The target is an HTH araC/xylS-type domain-containing protein from Pseudomonadota.

Target sequence: MRARTFQRHFVSMMGMPPGEWLLIERSSRARVLLEDTDSSVDDIAVQVGFGAAATLRNHFRIRLGTSPGCYRRHFSTSALH

Starting minibinder sequence: SSDREMRELRRYAEEIRELVRRIRIESDELREDVELFFIGEEFYNRIYRRDPNDPRLRAGLRDFLEFAREVLAGLRRAAQ

Predicted complex (target, then binder):
Amino acid sequence: MRARTFQRHFVSMMGMPPGEWLLIERSSRARVLLEDTDSSVDDIAVQVGFGAAATLRNHFRIRLGTSPGCYRRHFSTSALH
Amino acid sequence: SSDREMRELRRYAEEIRELVRRIRIESDELREDVELFFIGEEFYNRIYRRDPNDPRLRAGLRDFLEFAREVLAGLRRAAQ
């Protein structure tokens, strides 16, 4: 009962379900770490809450069409040029 | 004040984490509620940390605390 109330309120405020919000939030944090640090994909996945590098890689493939490693290389290339 | 409600949220979250660590949740409904609680906790912590006066705190935090109390009650029953 209270769970459904919270979910409805969250969608009303944020335009998306709570679970989707969490994935977007974790992805945003992962991208920042890929841009700003030399941390491994494994360490980033744990740090942002994806748990395993495979989960983070799958998210990047499905949602962004790239890999974490490729994303980092493109960011580094743009920053240098 | 949102400060008092956020302190209350922190207290609930500490007990919920302790119970989750100690018990095996056998109810799918309770497991889903616990997962939803941790998502909501992360959300309210983030908006509060950014702006303790964010209107979303006044709009929804009290109802979220009611949900947190229900989750805690379910976990306490499962721990018996």

All structures here are computed, and every effect on binding is a prediction drawn from them rather than a measurement.

The first trial is E18R, a charge reversal in the binder's first helix, where Glu18 has no lasting contact with the target. Predicted binding is unchanged, and the starting design remains the template, the design on which changes are made. Arg18 also stays clear of the target, which probably explains why its charge matters so little.

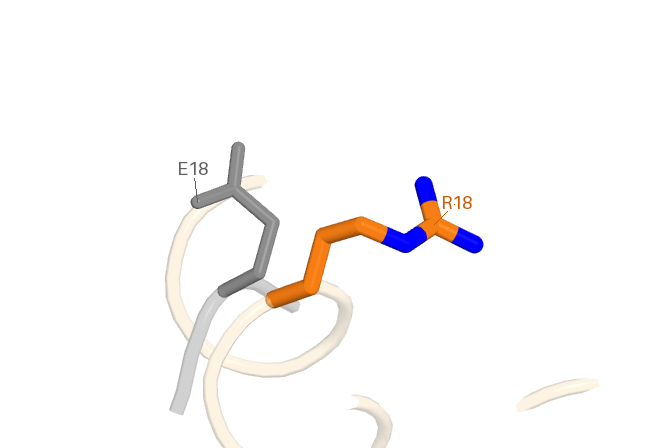
The E18R site, with the old side chain in gray and the new one in orange; target residues, blue in these close-ups, lie too far away to appear. Dashes in these pictures mark polar contacts in a single prediction; only those that persist from model to model count as bonds in the text.

Next comes D63T in the binder's third helix, replacing an aspartate with no consistent target contact. The change is computed to be favorable and becomes part of the template. Thr63 grazes the target's Thr5, and the binder's Glu66 now lies against target Arg2. A neutral side chain may be easier to accommodate at this edge of the interface than a carboxylate, which is costly to strip of water.

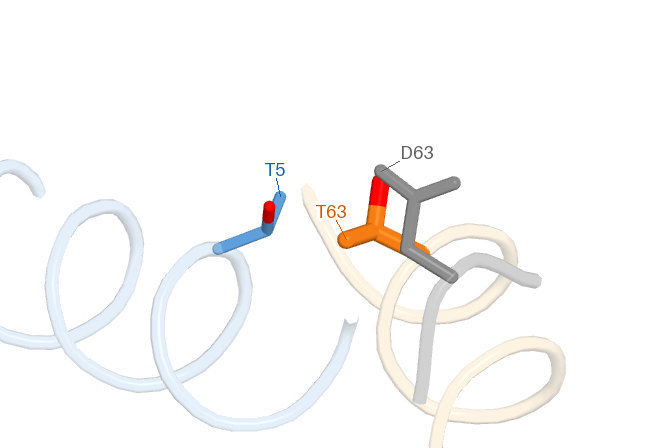
D63T beside target Thr5.

Y44I+R56Y+F64W+E66D alters both the second and third helices. In the template, Tyr44 brushes the target's Phe6 and Met13, Arg56 rests on Met13 and Met14, Phe64 meets Phe6, and Glu66 forms a salt bridge with Arg2. The combination is expected to reduce affinity sharply and is dropped. The variant cannot be placed reliably on the target, so there are no new contacts to interpret. The bulky tryptophan could crowd the region around Phe6, but any of the changes might contribute.

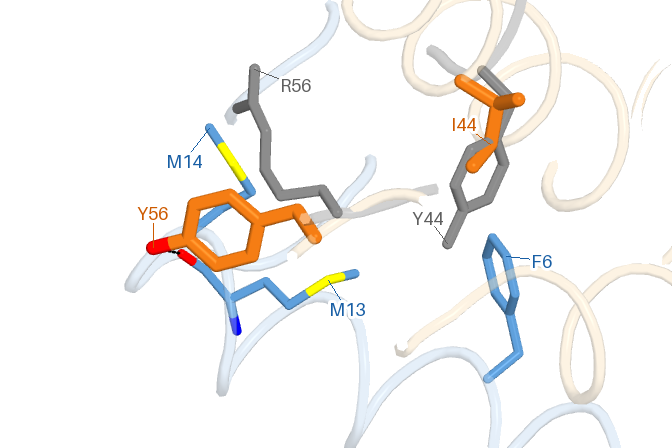
R56Y and Y44I with target Phe6, Met13 and Met14.

E66D is then made alone, shortening the binder's acidic partner for target Arg2. It is predicted to be tolerated, with no clear gain, so the template keeps Glu66. Asp66 still touches Arg2 but loses the salt bridge. That ion pair seems dispensable, and E66D by itself is unlikely to explain the previous result.

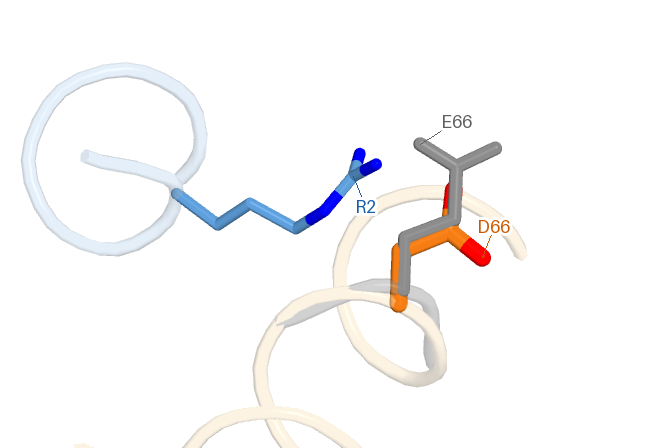
E66D next to target Arg2.

E42V+F43Y changes neighbors in the second helix. Glu42 lies against the target's Trp21 and Leu22, while Phe43 sits among Phe10, Met13, Met14 and Trp21. This variant is expected to be a much weaker binder and is set aside. Both new side chains keep the same partners, and the binder's Glu70 loses a hydrogen bond to the backbone of target Arg2, which seems little to account for so large an effect. Burying the tyrosine hydroxyl among nonpolar groups could be costly, although the trial does not separate this from the valine.

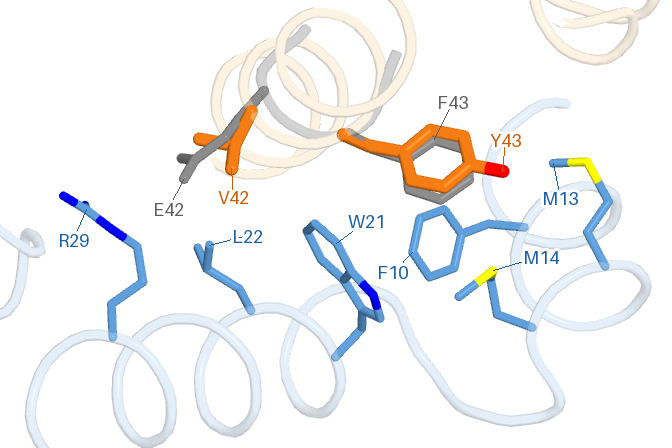
F43Y and E42V with target Phe10, Met13, Met14, Trp21, Leu22 and Arg29.

In I39W+R56F, aromatic rings replace Ile39, which contacts the target's Pro18 and Leu22, and Arg56, which contacts Met13 and Met14. The pair is computed to be strongly unfavorable, and the template stands. No dependable bound arrangement emerges. Tryptophan may be too large for the space the isoleucine fills, though the loss of the arginine could matter as well.

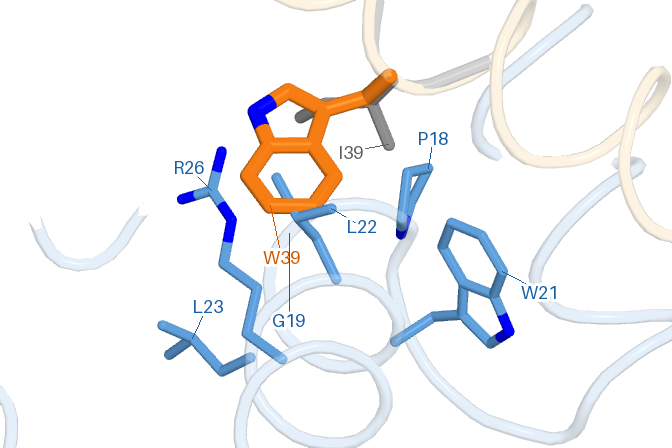
I39W laid onto the earlier design's pose, near target Pro18, Gly19, Trp21, Leu22, Leu23 and Arg26.

E42G+E70D trims two acidic residues. Glu42 touches the target's Trp21 and Leu22, and Glu70 touches Met1 and Arg2, hydrogen bonding to the latter's backbone. Predicted binding is essentially unchanged, and neither change is adopted. Gly42 only skims Trp21, while Asp70 trades the hydrogen bond and the Met1 contact for a salt bridge with Arg2. Unless the two effects cancel, the glutamate at 42 contributes little.

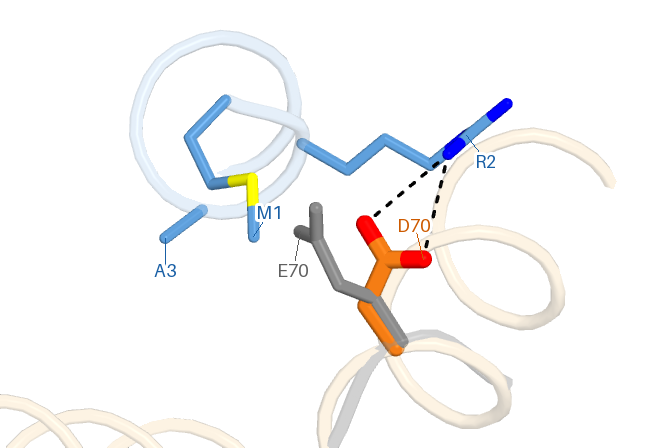
E70D with target Met1, Arg2 and Ala3.

I39Y+F67Y places a tyrosine in each contacting helix. The template's Ile39 sits against target Pro18 and Leu22, and its Phe67 covers Arg2, Ala3 and Phe6. The result is predicted to be severely damaging and is discarded. The modeling does not settle on a trustworthy complex. Both changes add bulk and a hydroxyl at largely nonpolar contacts, so either could be responsible.

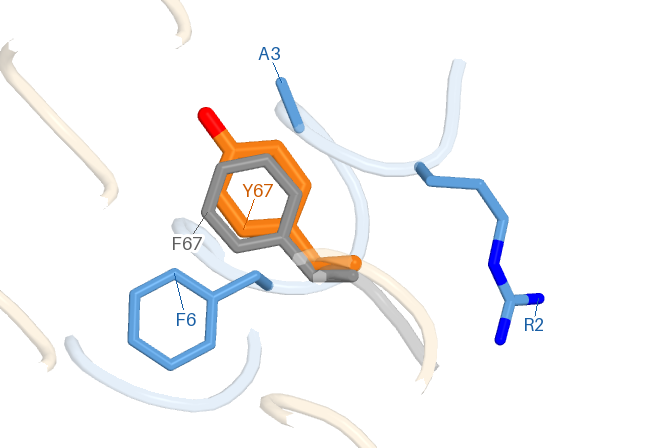
F67Y with target Arg2, Ala3 and Phe6.

T63L+F67L+R69Q+E70D reworks the third helix. Beforehand, Thr63 just reaches the target's Thr5, Phe67 contacts Arg2, Ala3 and Phe6, Arg69 has no regular partner, and Glu70 meets Met1 and Arg2. The set is expected to enhance affinity, and all four changes enter the template. Leu63 now lies across target Thr5, Phe6 and His9, Leu67 keeps the phenylalanine's partners, Gln69 stays off the interface, and Asp70 touches Arg2. The binder's Tyr44 also settles against Phe6. Fuller nonpolar packing around that target ring is a plausible reason, but no single change can take the credit.

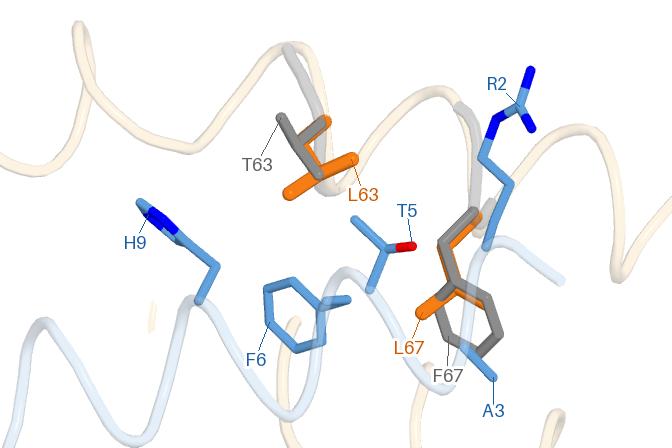
F67L and T63L with target Arg2, Ala3, Thr5, Phe6 and His9.

L36S+F43V+L63T+L67W acts on four hydrophobic binder residues. Leu36 contacts the target's Ala3, Phe6, Gln7 and Pro18; Phe43 contacts Phe10, Met13, Met14 and Trp21; Leu63 spans Thr5, Phe6 and His9; and Leu67 meets Arg2, Ala3 and Phe6. Predicted binding is reduced, and the template is retained. Ser36 makes only glancing contacts, Val43 gains Leu22 but loses both methionines, and Thr63 keeps only His9. The binder's Trp67 and Asp33 make new hydrogen bonds to the target backbone at Arg2 and Ala3, respectively. These apparently fail to offset the thinner packing and the approach of binder Arg46 to the like-charged target Arg26.

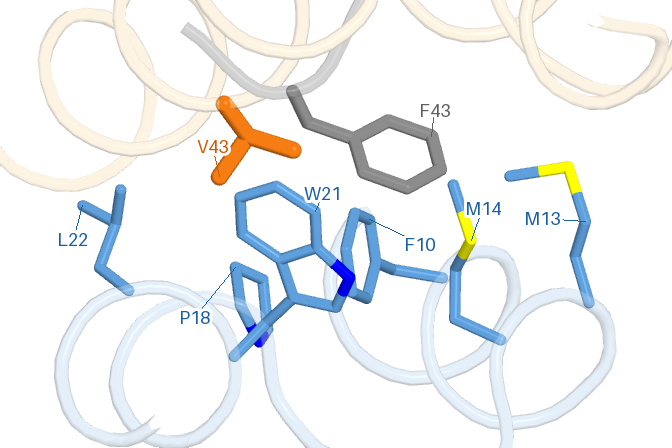
F43V with target Phe10, Met13, Met14, Pro18, Trp21 and Leu22.

Y44I on its own removes the binder ring that rests against target Phe6. The variant is expected to be a weaker binder, so Tyr44 stays. Ile44 has no persistent target contact, and the binder's Glu42 also slips off target Trp21. The shorter, branched side chain probably cannot reach Phe6 as the tyrosine does.

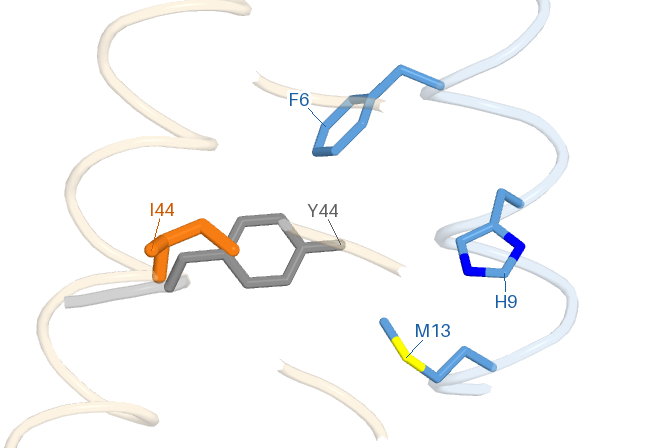
Y44I with target Phe6, His9 and Met13.

With E42I+F64V, branched aliphatic residues replace Glu42, which touches target Trp21, and Phe64, which touches target Phe6. The pair is predicted to be tolerated without real benefit and is not carried forward. Each new residue keeps its predecessor's partner, though the binder's Leu67 loses contact with Phe6. Simply making position 42 hydrophobic brings no evident gain in this combination.

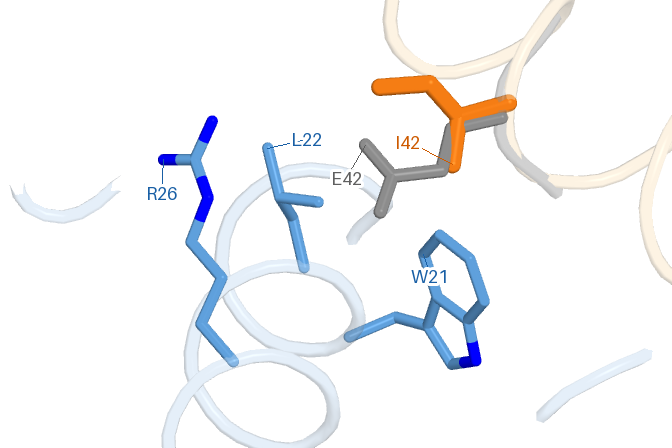
E42I with target Trp21, Leu22 and Arg26.

E42L+R46K changes residues about a turn apart on the second helix, where Glu42 contacts target Trp21 and Arg46 forms a salt bridge with target Glu25. It is predicted to be advantageous and becomes the template. Leu42 lies on Trp21 and Lys46 preserves the salt bridge, so the contacts offer no obvious explanation. Leucine may fit the indole well while favoring the helix more than isoleucine does, but the lysine could equally be the source of the gain.

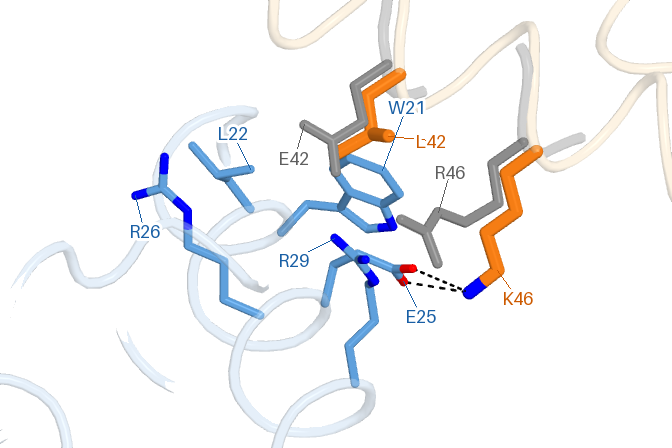
E42L and R46K with target Trp21, Leu22, Glu25, Arg26 and Arg29.

For I39R+L42P+F43I+A59R, the template has Ile39 against the target's Pro18, Trp21 and Leu22, Leu42 on Trp21, Phe43 among Phe10, Met13, Met14 and Trp21, and Ala59 just touching His9. Predicted binding is greatly reduced, and the changes are rejected. Arg39 merely brushes Gly19 and Leu22, Pro42 shifts to Leu22, and Ile43 gives up the methionines while picking up Pro18 and Leu22. Arg59 does reach His9, but the binder's Leu36 loses Pro18 and its Leu67 loses Phe6. A charge on a nonpolar patch, a proline within a helix and the loss of the ring at 43 are all plausible causes.

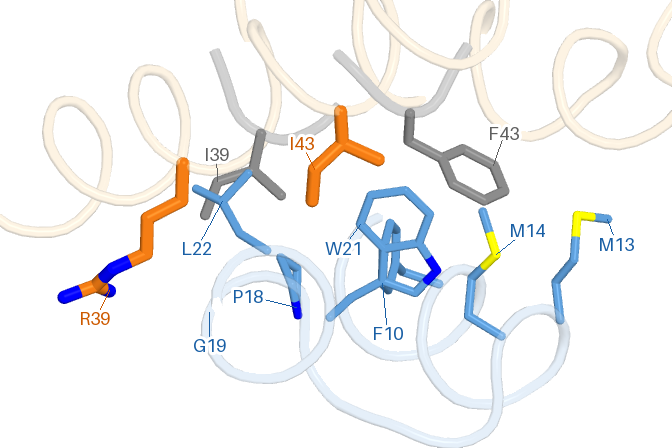
F43I and I39R with target Phe10, Met13, Met14, Pro18, Gly19, Trp21 and Leu22.

F64V alone shrinks a binder residue bordering target Phe6. It is computed to be about neutral, and the template keeps Phe64. Val64 still reaches Phe6, while Leu67 again loses that contact. Unlike at position 44, a smaller hydrophobic side chain seems sufficient here.

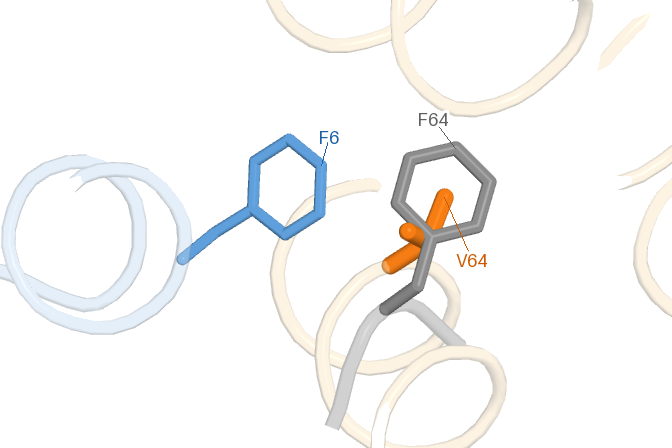
F64V beside target Phe6.

L42R+R56E+E66D+L67Y replaces Leu42 on target Trp21, Arg56 on Met13, Glu66 in its salt bridge with Arg2, and Leu67 against Arg2, Ala3 and Phe6. The combination is expected to reduce affinity substantially and is not kept. Arg42 stays on Trp21 but comes close to the target's Arg29, Glu56 only grazes the methionines, and Asp66 leaves the interface. Tyr67 keeps the leucine's partners, while the binder's Tyr44 loses Phe6. Charge repulsion and disturbed packing around Phe6 may both contribute.

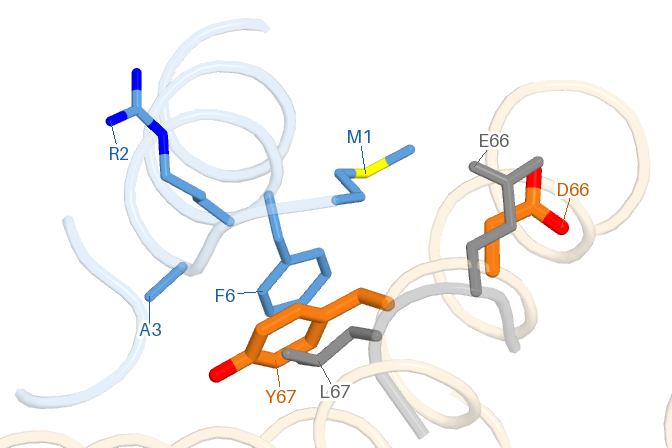
L67Y and E66D with target Met1, Arg2, Ala3 and Phe6.

The best design overall is the template produced by E42L+R46K. It differs from the start by E42L+R46K+D63L+F67L+R69Q+E70D and is expected to be a much stronger binder, with a confidently modeled interface.

Final sequence: SSDREMRELRRYAEEIRELVRRIRIESDELREDVELFFIGELFYNKIYRRDPNDPRLRAGLRLFLELAQDVLAGLRRAAQ

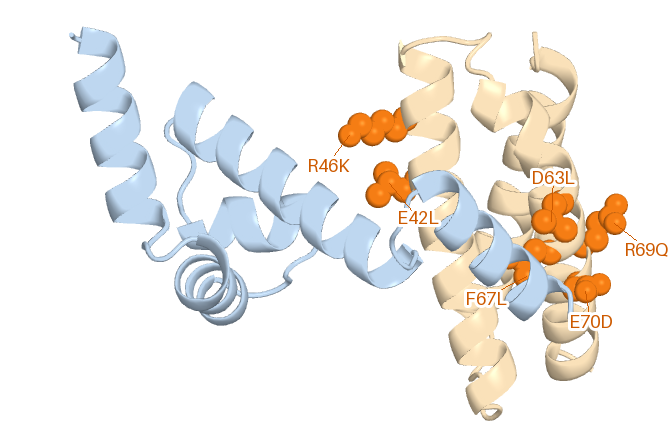
The final complex, with the target in pale blue, the binder in pale orange and the side chains that differ from the start as orange spheres.

For this target, the predictions favor a mostly nonpolar face built from the binder's second and third helices. Leu36 covers target Ala3, Phe6, Gln7 and Pro18, Ile39 covers Pro18, Trp21 and Leu22, and Phe43 fills the patch formed by Phe10, Met13, Met14 and Trp21. Around target Phe6, the models prefer tyrosine to isoleucine at binder position 44, accept phenylalanine or valine at 64, and do best with leucines at 63 and 67.

At the margins, the favored design has Leu42 on target Trp21, Arg56 on Met13, a positive residue at 46 facing Glu25, and acidic residues at 66 and 70 near Arg2. Positions 42, 66 and 70 accept some variation.

The predictions argue against aspartate at binder position 63 and against shortening Tyr44 to isoleucine. More tentatively, because these changes appear only in combinations, they disfavor serine at 36, aromatic or charged residues at 39, proline at 42, replacing Phe43 or Arg56, tryptophan at 64, tyrosine or tryptophan at 67, and positive charge brought close to the target's Arg26 or Arg29.